# A helical minibinder against a DUF3291 protein

The starting design is a 71-residue minibinder that lays its first two helices against a mostly helical surface of its target, a DUF3291 domain-containing protein from Bacillaceae.

Target sequence: MIVSITRLHLRGIHTLPTFTWMTVCSHFQIRKTKGLEHISYQKEGVLTYWTMSIWHSPEDMKAFRNHGAHFRAMKHSRQLADELQYIQFSTTTKTLSWDECKERLHQKYRSKVL

Starting design: SEEERRLLEILNRIAVRFMVRQLRRLKEEGESREDMRELARMFLGFFERNLGFDPPSREVRERFMRAFERV

Here is the predicted structure of the unmutated complex.
Amino acid sequence: MIVSITRLHLRGIHTLPTFTWMTVCSHFQIRKTKGLEHISYQKEGVLTYWTMSIWHSPEDMKAFRNHGAHFRAMKHSRQLADELQYIQFSTTTKTLSWDECKERLHQKYRSKVL
Amino acid sequence: SEEERRLLEILNRIAVRFMVRQLRRLKEEGESREDMRELARMFLGFFERNLGFDPPSREVRERFMRAFERV
Repeated sequence: MIVSITRLHLRGIHTLPTFTWMTVCSHFQIRKTKGLEHISYQKEGVLTYWTMSIWHSPEDMKAFRNHGAHFRAMKHSRQLADELQYIQFSTTTKTLSWDECKERLHQKYRSKVL
Repeated sequence: SEEERRLLEILNRIAVRFMVRQLRRLKEEGESREDMRELARMFLGFFERNLGFDPPSREVRERFMRAFERV
């Protein structure tokens, strides 16, 4: 299975309606997408949003990313956010904690600064 | 704080108008009424769960659904 973790920090509260609509449309699409094992969301304050998705295969995840509402949302992400970070990794279990996933992402971006 | 609550309520009213605009576009594109209703519920649920309405505001929910019915 493959895990995709995204962290997004919005530029300001003025972006919330557009972000919310794009998130809802993406979620509506992802619920209909074959190969999805798990989807969950978490927020930090008003402006920071995390997404965790777990897929049976990289191909299923790529098919979701490359079309529809999620593809359109990715095109607009720089207009909405001043920070956009993501990580992908393989797993043998679908029971992952948010703390573990966040640490993996932070570790990746700590290394990029170096 | 009371200022944060007022700001969120203003944002909510703006969000309702934004949602109606988006749903009208989907209607013009031929999206089914059932899917449009589900998108509206999901959009409302985002604000209830993620912007600190606890318990959820009945007034906000009624405003959303009334606005949806006019689409």

All structures and outcomes here are computed predictions, and none has been tested by experiment.

On binder helix 1, L11 and F18 cover target P17 and its neighbours, while F18, Q22, L23 and L26 gather around target W21. Binder helix 2 follows the same target helix. At one end, its D35 and E38 form salt bridges with target K32 and R31, respectively. In the middle, binder L39, M42, F43, F46 and F47 line a strip that includes target T20, V24 and F28. At the far end, binder N50 makes a backbone hydrogen bond to K43 on a target strand.

Mutations are always in the binder. Each variant is built on the running best, initially the starting design, and compared with it.

## Helix 2 and the strip around target V24

The D35R/F43Q variant is predicted to lose much of its affinity for the target. Binder D35 lies against target F28 and pairs with K32, while binder F43 covers target T20, W21 and V24. After the mutations, the binder cannot be placed reliably. Arginine brings a positive charge toward a lysine, and glutamine replaces an aromatic ring with a flexible, polar side chain. Either could be responsible, and neither is kept.

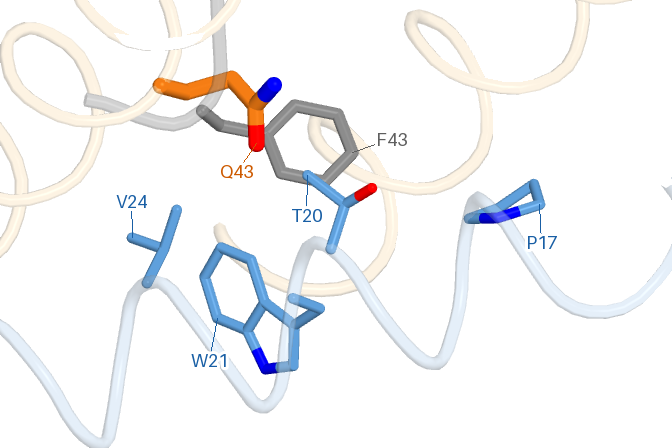
F43Q beside target P17, T20, W21 and V24, with the variant laid onto the earlier pose, the old side chain gray, the new one orange and target residues blue. Throughout, dashed lines are the polar contacts of just the one model drawn; the text counts only contacts that most of the models share.

Note: F43Y is expected to strengthen the complex with the target greatly. Tyrosine keeps the ring's contacts with target T20, W21 and V24, and adds a hydrogen bond to the backbone of target P17. The side chains differ only by a hydroxyl, so this bond is the likely source of the gain: a polar anchor comes without sacrificing the ring. This variant becomes the running best.

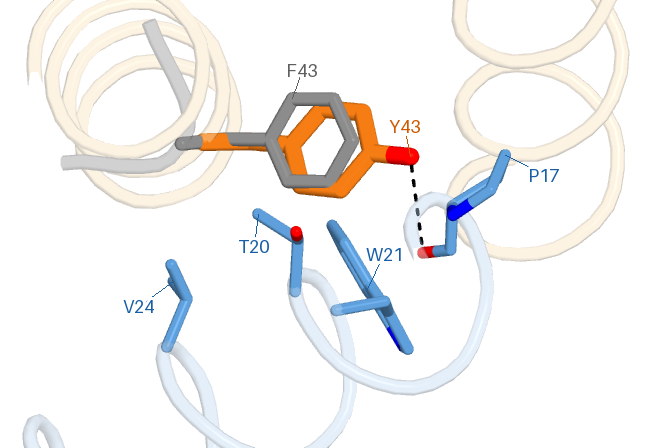
F43Y among target P17, T20, W21 and V24.

Q22A/L39V — predicted call: far worse. Binder Q22 rests on target W21, and binder L39 touches target W21, V24, C25 and F28. With both shortened, no dependable binding arrangement emerges. The smaller residues may leave gaps around the target tryptophan, and valine is less comfortable in a helix than leucine, but their effects cannot be separated. Both are dropped.

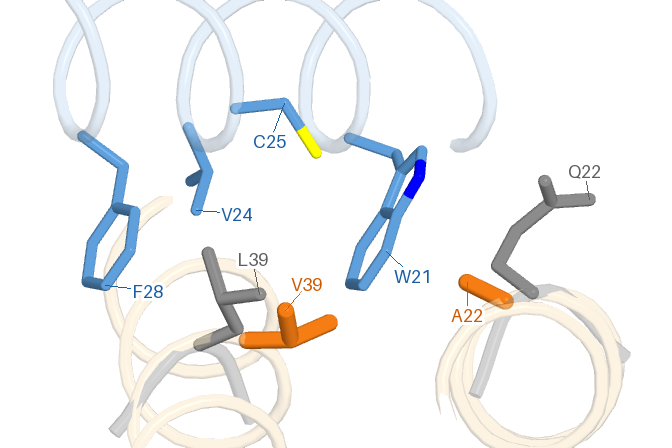
Q22A/L39V, superimposed on the earlier pose, with target W21, V24, C25 and F28.

The Y43L variant is predicted to bind far more weakly. Binder Y43 bonds to the target P17 backbone and lies across target T20, W21 and V24, whereas the leucine variant has no well-defined position on the target. Leucine is hydrophobic but has neither ring nor hydroxyl, which suggests that hydrophobicity alone is insufficient here. Tyrosine stays.

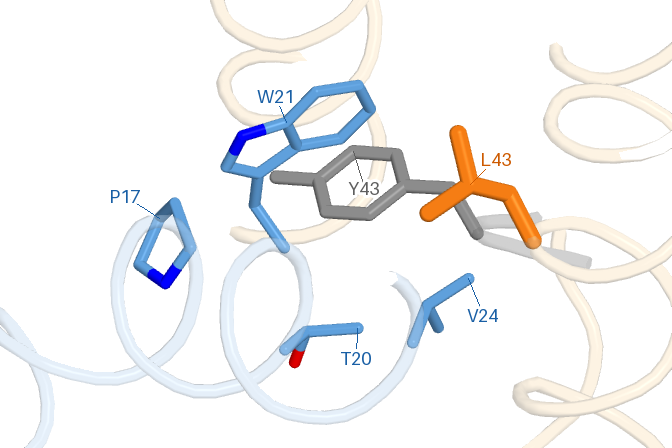
Y43L with target P17, T20, W21 and V24.

Note: L39E/F47L is expected to weaken the complex severely. Binder L39 sits among target W21, V24, C25 and F28, and binder F47 covers target P17 and T20. The variant's placement is too uncertain to assign new contacts. Burying a carboxylate in nonpolar surroundings is usually costly, though losing the ring at binder position 47 could also matter. The running best is unchanged.

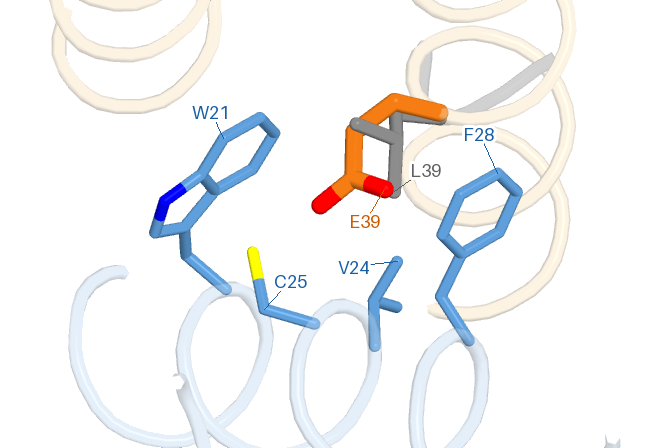
L39E, overlaid on the earlier pose, near target W21, V24, C25 and F28.

## Around target W21 and along its helix

L26I — predicted call: about the same. Leucine and isoleucine both contact target W21 from this position. They match in size and differ in branching, so this contact appears to tolerate a modest change of shape. With no clear gain, the binder keeps L26.

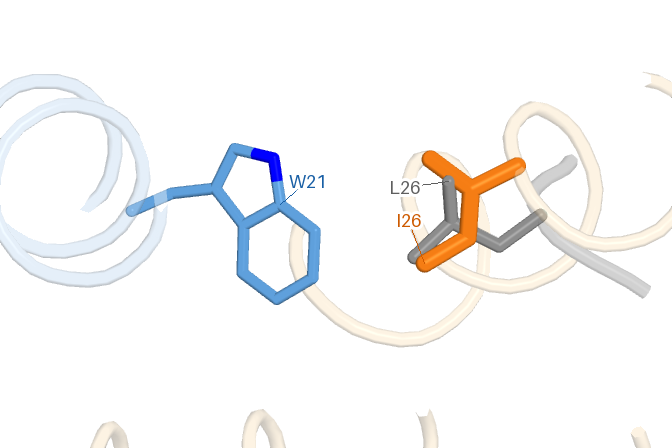
L26I next to target W21.

The L23Q/L51P variant is expected to lose a great deal of affinity. Binder L23 meets target W21 and binder L51 meets target L16, but the mutated binder finds no convincing fit. Glutamine makes a hydrophobic contact polar, while proline lacks a backbone NH and may distort helix 2. Either or both could explain the loss, and neither is carried forward.

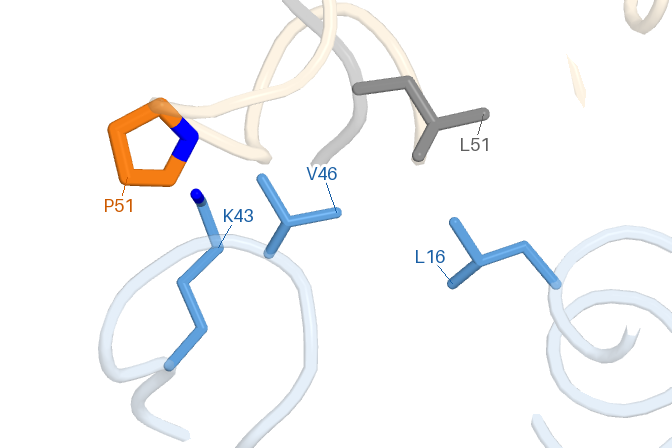
L51P, placed on the earlier pose, with target L16, K43 and V46.

Note: M42I is expected to weaken the complex sharply. Binder M42 reaches target V24, H27 and F28, whereas isoleucine retains only the V24 contact. Binder L39 also loses touch with target W21. The long, flexible methionine seems to span a surface that a shorter, branched side chain cannot, even though both are hydrophobic. Methionine is retained.

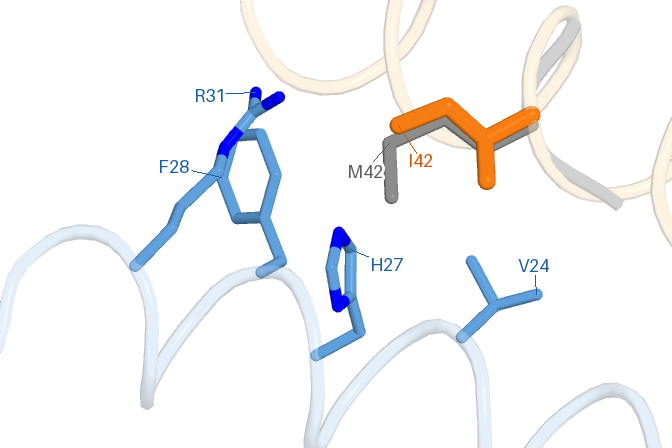
M42I beside target V24, H27, F28 and R31.

Q22Y — predicted call: far worse. Binder Q22 lies against target W21, and with tyrosine there the modelled complex becomes unreliable. An aromatic ring can be a good partner for tryptophan, but it needs room and a suitable angle. Crowding is one possibility, although there are no trustworthy new contacts to show it. Glutamine stays.

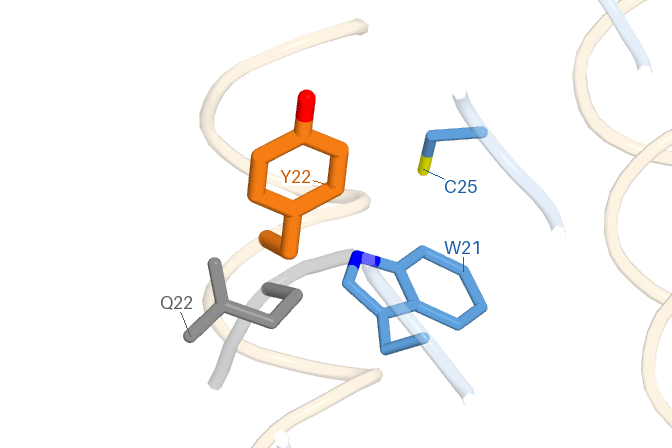
Q22Y with target W21 and C25.

The F18I/R49A variant is predicted to gain affinity for the target. Binder I18 touches target P17, T18 and W21, just as phenylalanine does, and binder position 49 only grazes target K43 before and after. Elsewhere, binder N50 gains a contact with target L16, while binder L39 loses target W21 and C25. These shifts do not clearly explain the improvement, and neither mutation can be credited alone. Both join F43Y in the running best.

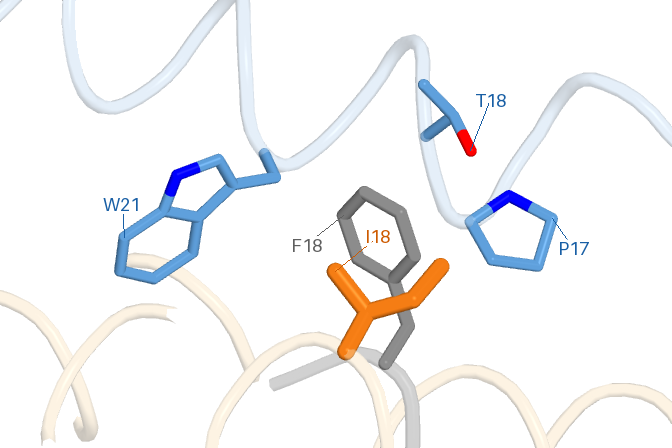
F18I against target P17, T18 and W21.

Note: Y43I is expected to weaken the complex greatly. Tyrosine supplies the hydrogen bond to the target P17 backbone and contacts with target T20, W21 and V24. With isoleucine, the binder has no settled place on the target. As with leucine, the likely problem is the loss of both the flat ring and its hydroxyl. The binder keeps Y43.

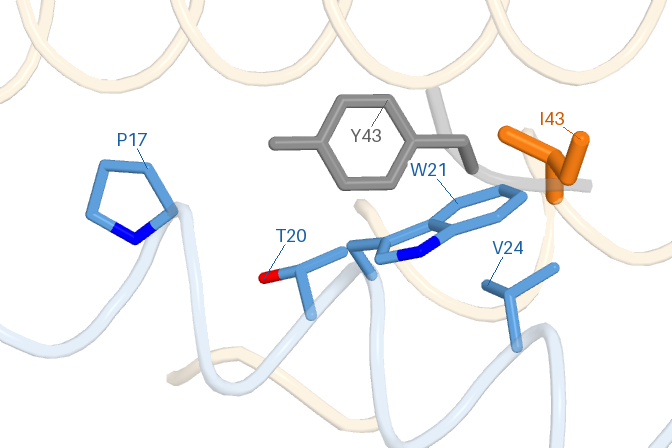
Y43I among target P17, T20, W21 and V24.

## Helix 2 from target F28 to the strands

E38H — predicted call: worse. Binder E38 rests on target F28 and forms a salt bridge with target R31. Histidine preserves the F28 contact but loses the bridge. Since histidine is mostly uncharged at neutral pH, the missing charge pair is the simplest explanation. Glutamate is retained.

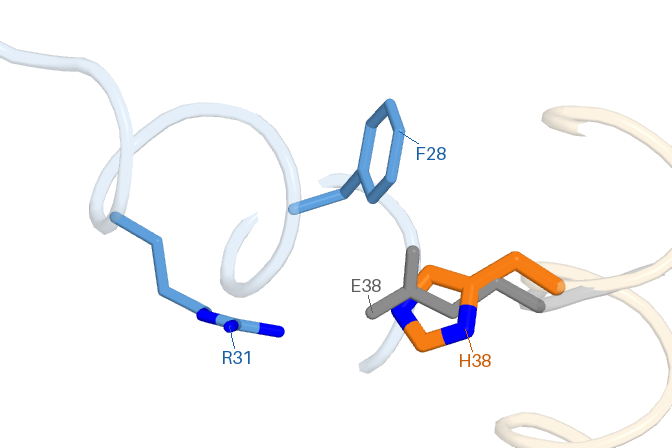
E38H beside target F28 and R31.

The L39N variant is predicted to lose much of its affinity. In the running best, binder L39 contacts only target F28, yet with asparagine there no credible complex is found. Asparagine is polar and a poor helix former, so it may disturb both this contact and helix 2 itself. That reading also fits the valine and glutamate variants, which give up leucine's shape or its nonpolar character, although each carries a second mutation. Leucine stays.

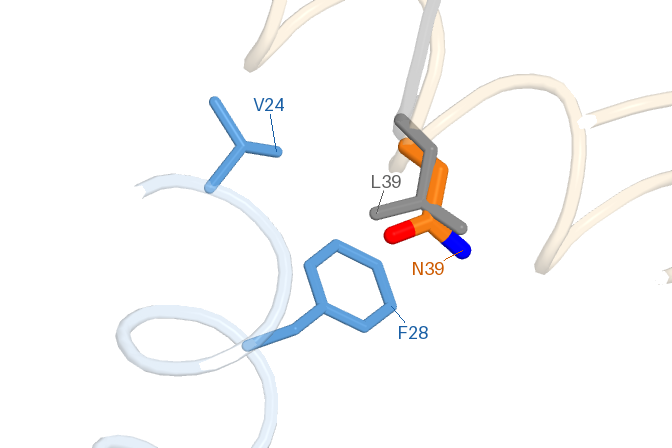
L39N, superimposed on the earlier pose, with target V24 and F28.

Note: F46W is expected to strengthen the complex with the target. Binder F46, which starts out on target F19, T20 and Y49, by now lies on target T23, V24, H27 and Y41, and tryptophan keeps these partners. Nearby, binder F47 gains target L16 and binder L51 gains target I13, while binder Y43 loses target V24 and binder N50 loses target L16. The larger ring may cover its patch more fully, or the benefit may come from a small resettling of the helix. F46W enters the running best.

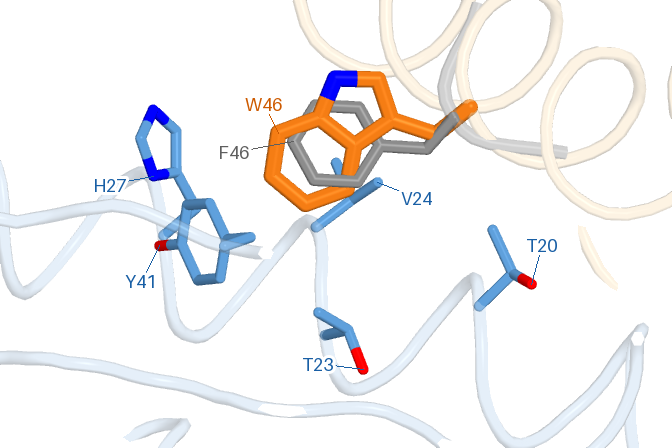
F46W with target T20, T23, V24, H27 and Y41.

D35N — predicted call: little difference. Binder D35 now only brushes target F28 and K32, without the salt bridge of the starting design, and asparagine keeps just a faint contact with F28. Removing the charge probably costs little because it is hardly engaged in this pose. The running best keeps aspartate.

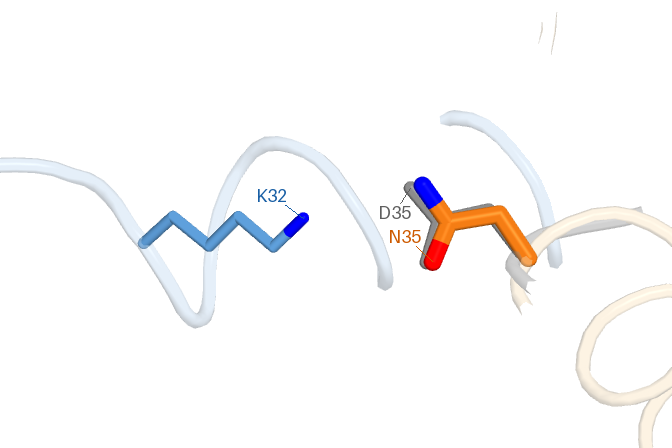
D35N near target K32.

The L23A/N50S variant is expected to bind much more weakly. Binder L23 sits against target W21, which alanine scarcely reaches. Binder N50 hydrogen-bonds to target T20 and touches target Y49; serine touches target L16 and Y49 but lacks the bond. New interactions appear elsewhere: binder M19 meets target W21, binder L39 meets target V24, and binder D35 regains its salt bridge with target K32. These apparently fail to compensate, though the loss cannot be assigned to either mutation alone. Neither is kept.

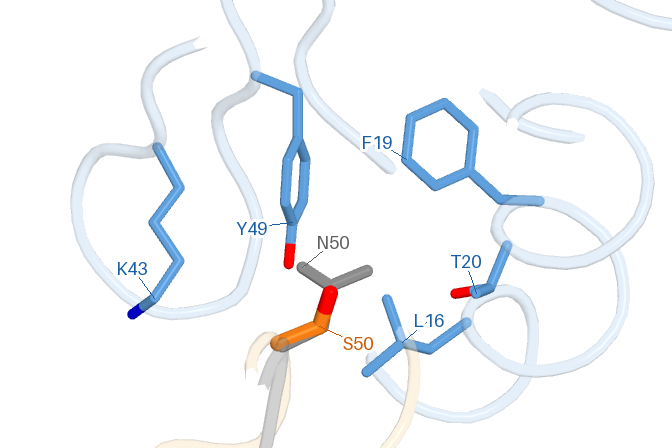
N50S among target L16, F19, T20, K43 and Y49.

## The whole interface

The best design overall carries F18I/F43Y/F46W/R49A. It is predicted to bind far better than the starting design, and its interface is modelled with confidence.

Final design: SEEERRLLEILNRIAVRIMVRQLRRLKEEGESREDMRELARMYLGWFEANLGFDPPSREVRERFMRAFERV

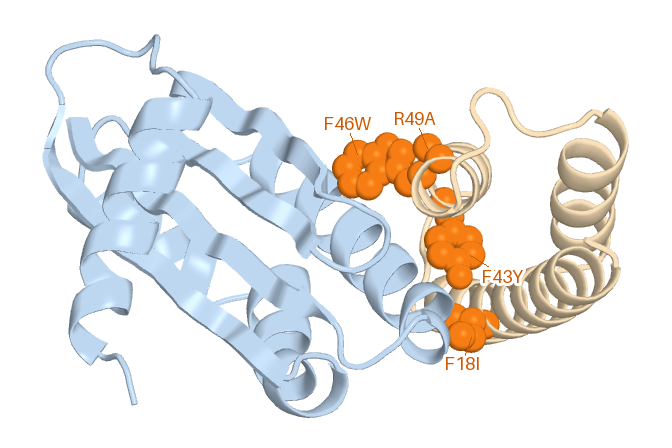
The final complex, with the target pale blue, the binder pale orange and the side chains that differ from the start as orange spheres.

The predictions favor a binder that covers the target helix from P17 to F28 with well-fitted, largely nonpolar side chains, mainly from helix 2. Binder position 43 does best with tyrosine, whose ring lies on target T20 and W21 while its hydroxyl can reach the P17 backbone. Binder position 46 prefers tryptophan to phenylalanine, position 42 favors the reach of methionine, and position 39 favors leucine. Glutamate outperforms histidine at binder position 38, probably through target R31, although that salt bridge is absent from the final model.

On helix 1, the favored design surrounds target W21 with binder I18, Q22 and L23. The evidence for I18 is shared with A49, and support for binder L23, F47, N50 and L51 likewise comes only from paired mutations. Binder positions 26 and 35 tolerate the conservative changes tried.

The predictions argue against aliphatic replacements at binder position 43, a shorter branched residue at 42, a small polar one at 39 and a bulky ring at 22. Less directly, they discourage proline within helix 2 and trimming the side chains around target W21.